# Reading the surface of YabP with an antibody

On the sporulation protein YabP from Bacillota, this antibody Fv covers a short strand and a neighbouring loop, a surface that mixes hydrophobic side chains, charges and accessible backbone. Every structure and outcome here is computed rather than measured.

Target sequence: MNDDLANLGQNIILEDRSKLSISGVEQVDNFNENTISLGTVRGGITIKGEDLNISKLNLEDGNVIIDGTINSITYINKEATGGKGGGFLGKMFK

Starting antibody: VH: QVQLVQSGSELKKPGASVKVSCKASGYTFTTSILNWVRQAPGQGLEWMGWIIAKTGNPTYAQGFTGRFVFSLDTSVSTAYLQISSLKAEDTAVYYCARNLYDKDDDSQDLLILDVWGQGTTVTVSS VL: DIQMTQSPSTLSASVGDRVTITCRASQSIKGGVAWYQQKPGKAPKLLIYKASTLQSGVPSRFSGSGSGTEFTLTISSLQPDDFATYYCQQTYYEPATFGQGTKLEIK

Computed backbone of the complex, before any changes:
């Protein structure tokens, strides 16, 4: 499962600062109009912007499509990103 | 035919635990995101979060980050909701539901729920 | 969190009537609304998504419209099978949130 996604590698494709595709996504932690937080096979990713929306997740390659104005895309060390990722695993490691 | 079939009703005392199952059929389980939705007696619908079947990674709504655990067993195409330290306020019908699925590109529409289980009533009383 | 407010809370109508249920979001969600029908003791059933797209197998007398903060579900000619509770849901941002429901009852 997770190993299969990792074996595909990861691509980030940004078109016109308005359509962002990210593969290898394992978890969608938070999404609102300004911030999207993802868990991925290559670590956490925070996207900042305006009018952001995630409409689809493709589970074969873990691809998400994000629309809106993209201001930044930042990788975050997974161990340092304990915030919204308060799922089962986050609760176990408090 | 795409189906989600849930386990039967449960009567529990405060402090006990319950585990609700949601067995999927008629589609490839790992192509889905399974949501849990709560409906207290006489109340509306409350989204509890989801679990991604391919990765086993759960996401919990605020207020469900404590005693509620989502899990799965892909070998039997089944998702589970476990509630520990049951309280009277946990009395509700619990639904599992699948995100809208586009089989042509194996993608999910987030937060749109197209297939629902029949619901599992959990009653917590002394 | 986005609050979804439905009106009316209860609606009495007769077979053959045209009925409209409205849903208001506390902030813009563009077209990110789904509508569900729920009968007593049954799970919700998806009717409409993305404000106006009819789910497969749903009768064409159901329709949806709206964008931004204001959305409507319309049943053009009410049938006996349509007496149920209807929920709107915003599907645009996490967490998913539902309206409080509109109970449609026979007059």
């Amino acid at each position: 499962m997770n190993d299969d996604l990792a074996n595909l590698g990861q691509n980030i494709i940004l078109e016109d600062r308005s359509k962002l595709s990210i593969s290898g996504v394992e978890q969608v932690d938070n999404f609102n109009e300004n911030t999207i937080s993802l868990g991925t096979v290559r670590g956490g990713i925070t996207i900042k912007g305006e009018d952001l929306n995630i409409s689809k997740l493709n589970l074969e390659d873990g691809n998400v499509i994000i629309d809106g104005t993209i201001n930044s895309i930042t990788y975050i060390n997974k161990e340092a990103t304990g915030g919204k990722g308060g799922g089962f695993l986050g609760k176990m490691f408090k | 035919q795409v189906q989600l079939v849930q386990s039967g009703s449960e009567l529990k005392k405060p402090g006990a635990s319950v585990k609700v199952s949601c067995k999927a059929s008629g589609y490839t389980f790992t192509t889905s995101i399974l949501n849990w939705v709560r409906q207290a007696p006489g109340q509306g619908l409350e989204w509890m979060g989801w679990i991604i079947a391919k990765t086993g990674n759960p996401t919990y709504a605020q207020g469900f980050t404590g005693r509620f655990v989502f899990s799965l067993d892909t070998s039997v195409s089944t998702a589970y909701l476990q509630i520990s330290s049951l309280k009277a306020e946990d009395t509700a019908v619990y639904y599992c539901a699948r995100n809208l699925y586009d089989k042509d590109d194996d993608s999910q529409d987030l937060l749109i729920l197209d297939v629902w289980g029949q619901g599992t009533t959990v009653t917590v009383s002394s | 969190d986005i609050q979804m407010t439905q009106s009316p809370s209860t609606l009495s109508a007769s077979v053959g009537d045209r009925v409209t249920i409205t849903c208001r979001a506390s902030q813009s969600i563009k077209g990110g609304v789904a509508w569900y029908q729920q009968k007593p003791g049954k799970a919700p059933k998806l009717l409409i998504y993305k404000a106006s797209t009819l789910q497969s197998g749903v009768p064409s007398r159901f329709s949806g419209s709206g964008s931004g903060t204001e959305f409507t579900l319309t049943i053009s000619s009410l049938q006996p099978d349509d007496f149920a509770t209807y929920y709107c849901q915003q599907t645009y941002y996490e967490p998913a949130t539902f309206g409080q429901g509109t109970k449609l009852e026979i007059k």

Binder residues are marked HC (heavy chain) or LC (light chain), and unmarked residues belong to YabP. Numbering runs sequentially along each chain, with no antibody scheme. Each round modifies the reference, meaning the best design so far.

## Around Lys56 and the strand's glutamates

Round 1 makes LC p.Gly32Asn in CDR-L1, where the glycine has no lasting contact with YabP. Swap it in and the antibody is predicted to bind much like the reference. The asparagine finds no steady partner either, which may explain why, although LC Tyr93 adds contacts with Phe31 and the Leu52 backbone. The glycine stays.

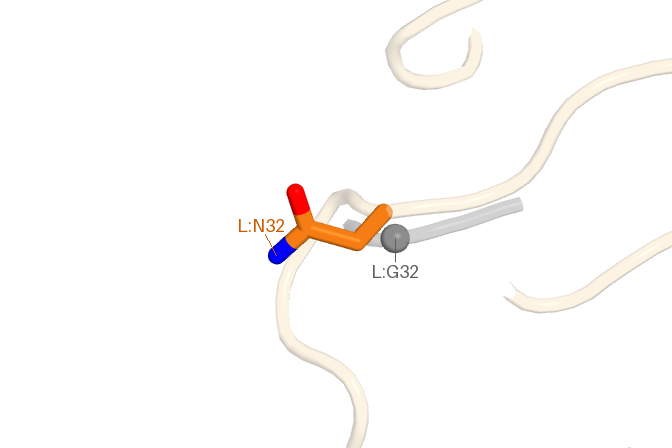
LC p.Gly32Asn has no target residue near enough to draw; close-ups show old side chains in gray, new ones in orange and target residues in blue. These views use one predicted model apiece and draw its polar contacts as dashes; the discussion ignores those that don't recur across predictions.

Round 2 tries HC p.Asp102Arg, replacing a CDR-H3 aspartate that forms a salt bridge with Lys56. This variant's computed binding is on par with the reference, and it is set aside. The arginine puts positive charge beside the lysine, so the contacts leave the tie unexplained; perhaps this bridge contributes little.

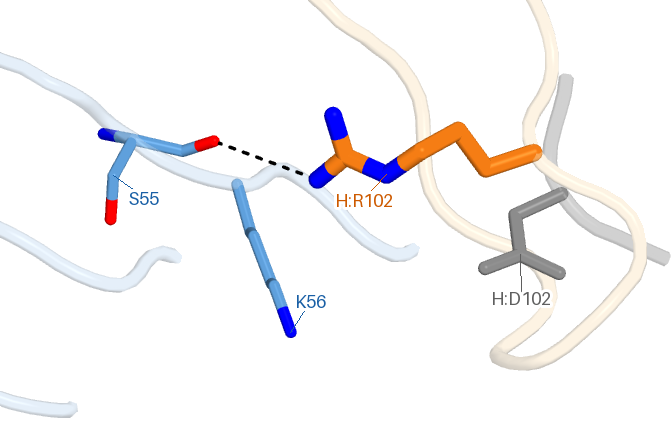
HC p.Asp102Arg is shown with target Ser55 and Lys56.

Round 3 brings LC p.Tyr93Asp to CDR-L3, where the tyrosine rests against Asn32 and Glu33. With it in place, YabP is predicted to be engaged far worse than by the reference. No reliable pose emerges, but trading a broad ring for a short acid near Glu33 plausibly replaces packing with repulsion.

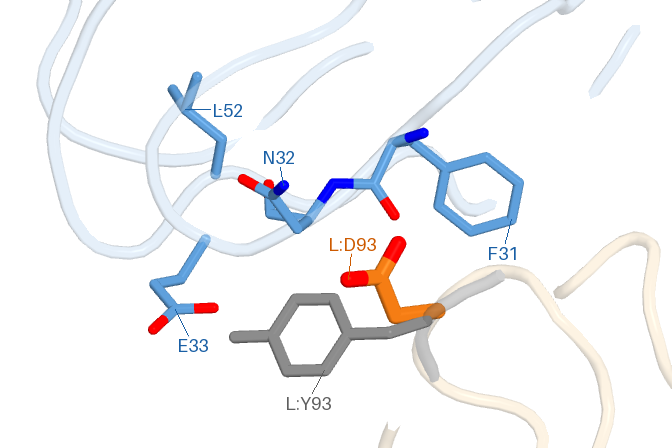
LC p.Tyr93Asp is laid onto the earlier pose beside target Phe31, Asn32, Glu33 and Leu52.

Round 4 modifies CDR-H2 through HC p.Asn57Asp. The asparagine hydrogen-bonds to the Glu26 backbone and leans on Gln27. Predicted affinity falls, and the reference stands. The pose is too uncertain to read, but aspartate lacks the amide's hydrogen-bond donor and may be repelled by Glu26.

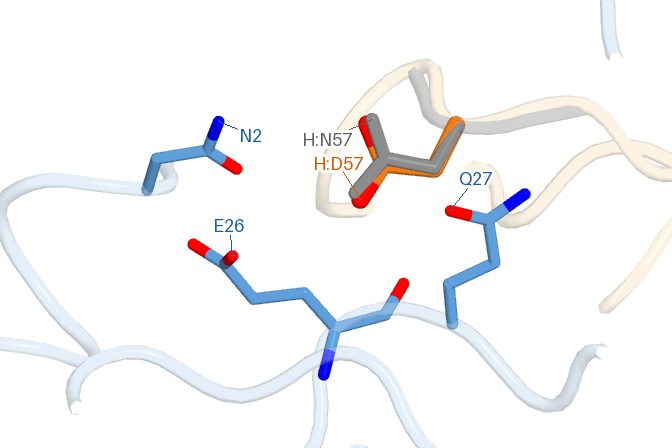
HC p.Asn57Asp is overlaid on the earlier pose with target Asn2, Glu26 and Gln27.

## The target loop and Phe31

Round 5 introduces HC p.Asp109Asn in CDR-H3, whose aspartate only grazes Ser55 and Lys56. Make this swap and the antibody ends up a far stronger predicted binder, becoming the reference. The asparagine settles against Lys56, HC Leu110 reaches Ser55 and Lys56, and HC Ile52 meets Gln27. The aspartate had no salt bridge to lose, and a neutral amide, being easier to strip of water, may let this acidic CDR sit closer.

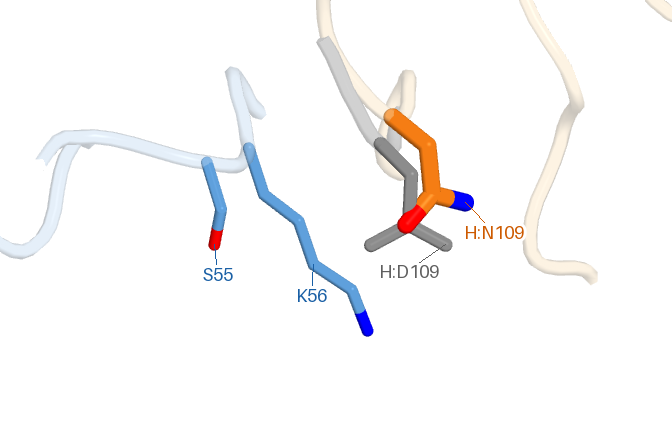
HC p.Asp109Asn appears beside target Ser55 and Lys56.

Round 6 combines HC p.Thr31Asn/p.Gln108His with LC p.Tyr93Gln. HC Thr31, in CDR-H1, brushes Leu59 and Glu60; HC Gln108 pairs backbones with Leu57 and touches Leu59; LC Tyr93 lies against Asn32 and Glu33. This variant's modelled binding is stronger than the reference's, and all three swaps carry forward.

HC Asn31 remains peripheral, HC His108 preserves the old contacts, and LC Gln93 meets Phe31 and Asn32. Elsewhere, LC Lys30 gains a hydrogen bond to the Asp51 backbone. No single swap can take the credit, but LC position 93 evidently can do without a ring.

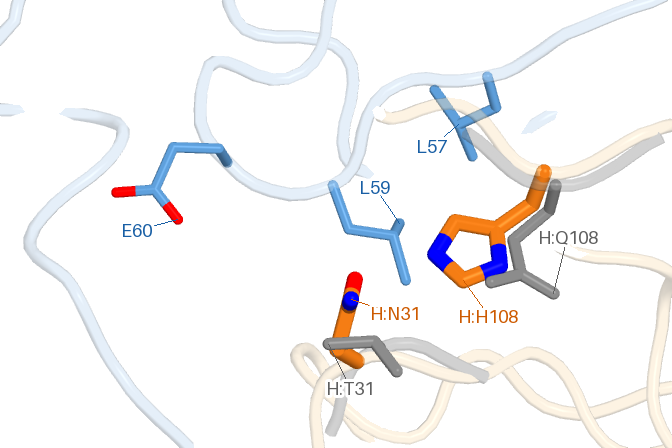
HC p.Thr31Asn/p.Gln108His is drawn with target Leu57, Leu59 and Glu60.

Round 7 tests LC p.Glu94Met in CDR-L3. The glutamate hydrogen-bonds to the Asn30 backbone, and both touches Phe31 and pairs backbones with it. With methionine in place, predicted engagement is better, giving a new reference. Methionine keeps the backbone pairing and lies along Asp29, Asn30 and Phe31. An uncharged, flexible chain probably suits a site flanked by an acid and an aromatic ring. The pose also shifts, with HC Asn31 reaching Glu60 and HC Lys54 leaving Leu59, so the benefit may not be purely local.

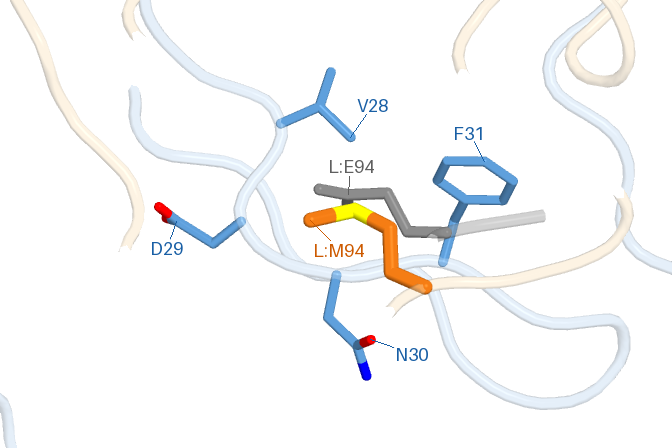
LC p.Glu94Met is shown along target Val28, Asp29, Asn30 and Phe31.

Round 8 alters CDR-H1 and CDR-H3 through HC p.Ser32Leu/p.Lys103Arg/p.Leu111Trp. The serine skims Leu59, the lysine contacts Asn58, and the leucine sits on Phe31. Computed affinity falls steeply, and the set is dropped. In a shifted pose, HC Leu32 still only skims Leu59, HC Arg103 has no stable partner, and HC Trp111 remains on Phe31. Tryptophan's bulk may displace the binder, though its effect is not isolated.

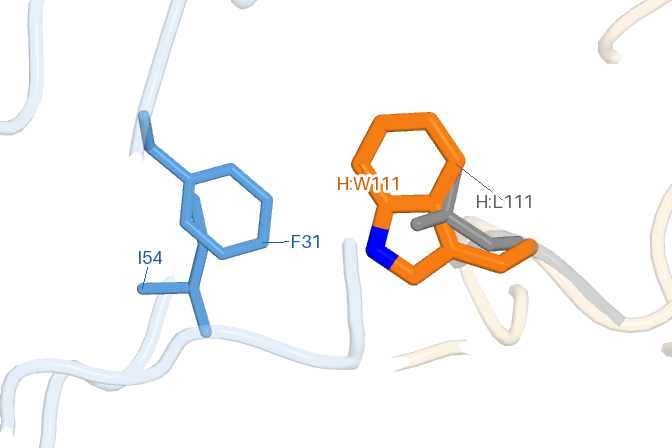
HC p.Leu111Trp is shown with target Phe31 and Ile54, with the old binder laid onto the new pose.

Round 9 makes HC p.Leu110Val, shortening a CDR-H3 residue that currently rests on Leu57. Swap it in and expected binding ends up about the same, so leucine stays. The pose moves, and valine contacts Phe31, Ile54, Ser55 and Lys56 while pairing backbones with Ser55. Losses elsewhere, including the bond from HC Asn31 to Glu60, may offset these gains.

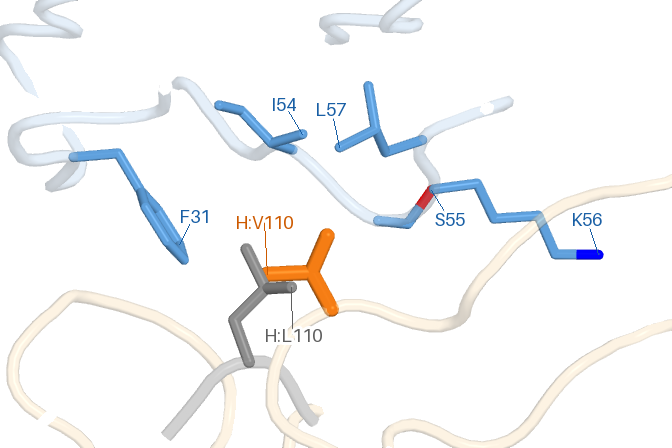
HC p.Leu110Val appears with target Phe31 and Ile54 through Leu57.

## Between Gln27 and Leu59

Round 10 assesses HC p.Asn57Asp/p.Tyr101Ser/p.Lys103Leu. The asparagine contacts Gln27; in CDR-H3, the tyrosine touches Leu59 and hydrogen-bonds to the Leu57 and Leu59 backbones, while the lysine meets Asn58. Predicted binding is weaker than that of the reference, which stays. HC Asp57 holds Gln27 but sits near the like-charged Glu26, HC Ser101 loses the tyrosine's contacts, and HC Leu103 merely grazes Leu57. Repulsion would fit round 4, though losing the tyrosine could also matter.

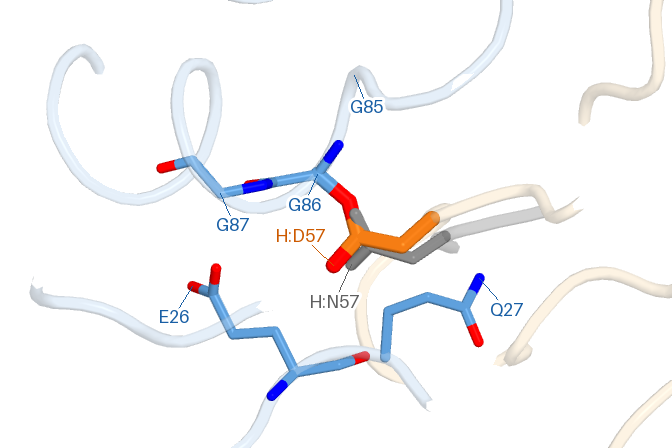
HC p.Asn57Asp is drawn with target Glu26, Gln27 and Gly85 through Gly87.

Round 11 joins HC p.Ile52Glu/p.Leu111Val with LC p.Lys30His. The CDR-H2 isoleucine presses on Gln27, the leucine covers Phe31, and the CDR-L1 lysine just reaches Asp51. With these in place, modelled engagement is far worse, and none is kept. There is no dependable pose to inspect. Another acid near Glu26 and reduced cover for Phe31 are both plausible causes, but they cannot be separated.

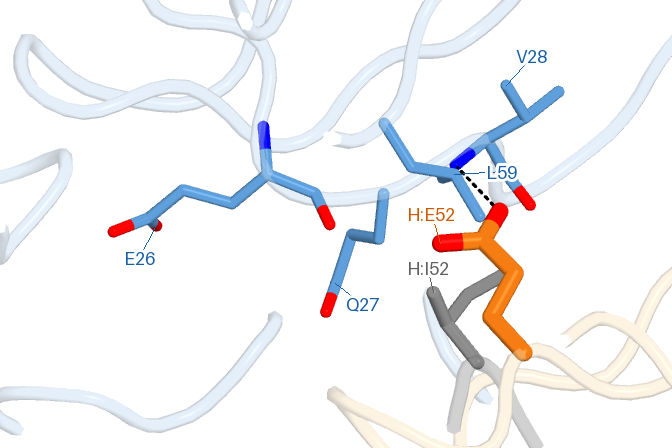
HC p.Ile52Glu is shown with target Glu26, Gln27, Val28 and Leu59.

## Around Asn53 to Asn58

Round 12 changes CDR-H3 through HC p.Asp106Phe, where the aspartate lightly brushes Asn53, Ile54 and Ser55. Predicted affinity holds steady, and the reference is unchanged. Phenylalanine pairs backbones with Ser55 and lies against Ser55, Lys56 and Leu57. However, HC Ser107 releases Ile54 and HC Lys103 leaves Asn58, suggesting an even trade.

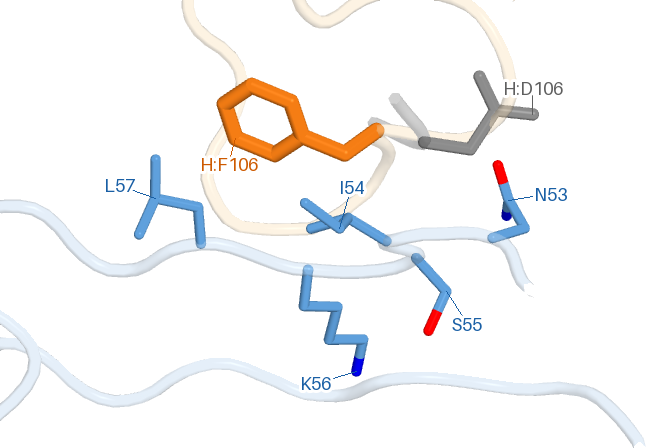
HC p.Asp106Phe appears beside target Asn53 through Leu57.

Round 13 repeats LC p.Gly32Asn, with the glycine still lacking a steady partner. Swap it in and the antibody ends up a stronger predicted binder and the new reference. The asparagine only grazes Asn53, but the pose shifts: HC Lys54 regains Leu59 and HC Thr59 bonds to the Val28 backbone, while HC Asn31 lets go of Glu60. The benefit looks indirect and, given the tie in round 1, probably depends on swaps adopted since.

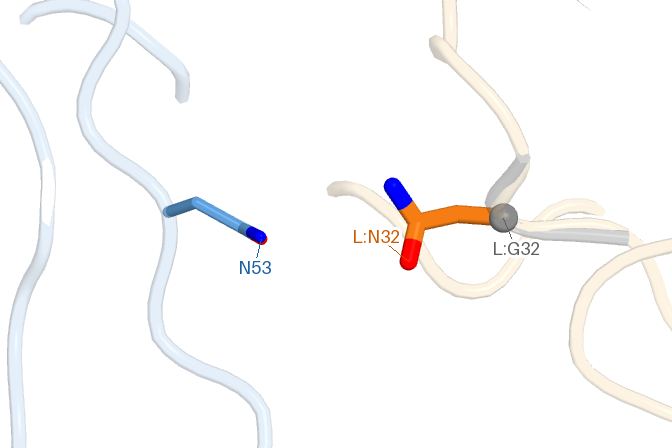
LC p.Gly32Asn is shown near target Asn53, with the old binder laid onto the new pose.

Round 14 examines HC p.Ser107Asp, at a CDR-H3 serine resting against Lys56. Computed binding is level with the reference, so serine remains. Aspartate touches the same lysine without forming a salt bridge, which may be why the charge adds nothing evident.

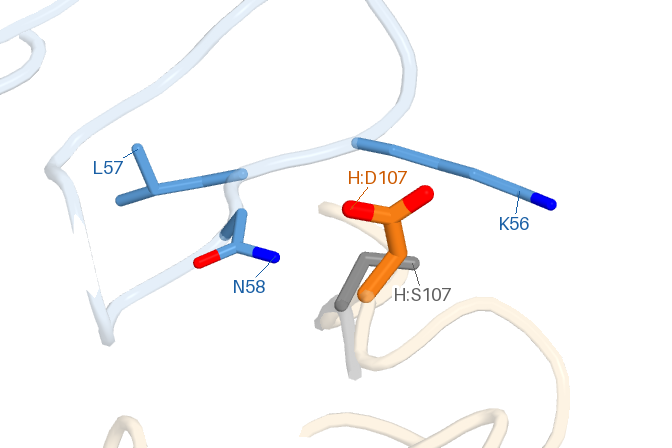
HC p.Ser107Asp is drawn with target Lys56, Leu57 and Asn58.

Round 15 applies HC p.Ile52Val/p.Thr59Ser/p.Ser107Asn. The isoleucine spans Gln27 and Leu59, the CDR-H2 threonine bonds to the Val28 backbone and touches Asp29, and the serine meets Lys56. With these in place, YabP is predicted to be engaged about as well as by the reference, which is retained.

HC Val52 keeps both partners, HC Ser59 moves to Gln27, and HC Asn107 adds a bond to the Leu57 backbone. HC Trp50 now bonds to the Val28 backbone, while HC Asp102 loses its salt bridge. The exchanges seem to balance.

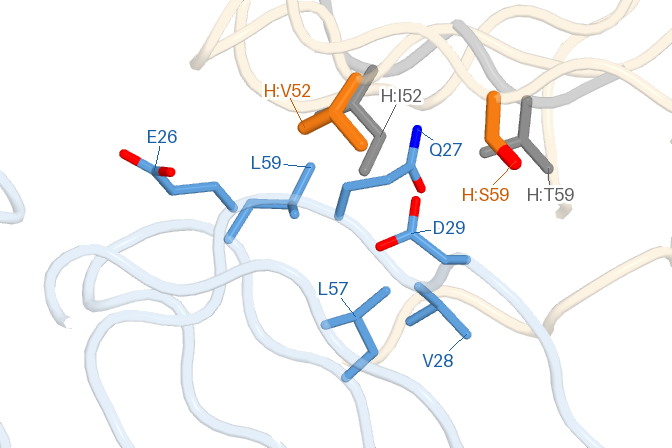
HC p.Ile52Val/p.Thr59Ser is shown with target Glu26 through Asp29, Leu57 and Leu59.

## The whole interface

The best design comes from round 13 and carries HC p.Thr31Asn/p.Gln108His/p.Asp109Asn and LC p.Gly32Asn/p.Tyr93Gln/p.Glu94Met. It is predicted to bind far better than the start, with a confidently modelled interface.

Final antibody: VH: QVQLVQSGSELKKPGASVKVSCKASGYTFTNSILNWVRQAPGQGLEWMGWIIAKTGNPTYAQGFTGRFVFSLDTSVSTAYLQISSLKAEDTAVYYCARNLYDKDDDSHNLLILDVWGQGTTVTVSS VL: DIQMTQSPSTLSASVGDRVTITCRASQSIKGNVAWYQQKPGKAPKLLIYKASTLQSGVPSRFSGSGSGTEFTLTISSLQPDDFATYYCQQTYQMPATFGQGTKLEIK

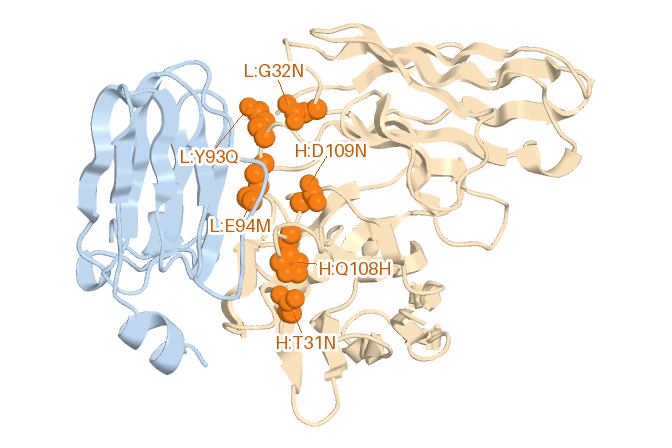
The final complex shows YabP in pale blue and the antibody in pale orange, with changed side chains as orange spheres.

The predictions favor a binder that hydrogen-bonds to YabP's backbone while covering Phe31 and Leu59. Along the strand, HC Thr55, HC Thr59 and LC Met94 bond to Glu26, Val28 and Phe31. Along the loop, HC Leu110, HC His108 and HC Lys54 bond to Ser55, Leu57 and Leu59. Around Phe31, they favor medium-sized hydrophobic side chains: methionine at LC 94, leucine or valine at HC 110, and probably leucine at HC 111, which is only ever changed alongside other residues.

They also favor neutral amides at HC 57 and HC 109, an uncharged residue at LC 93 and, in the later background, asparagine at LC 32. Charge appears to matter less at HC 102, 106 and 107. The clearest things to avoid are aspartates at HC 57 and LC 93, which face YabP's Glu26 and Glu33 at either end of the strand.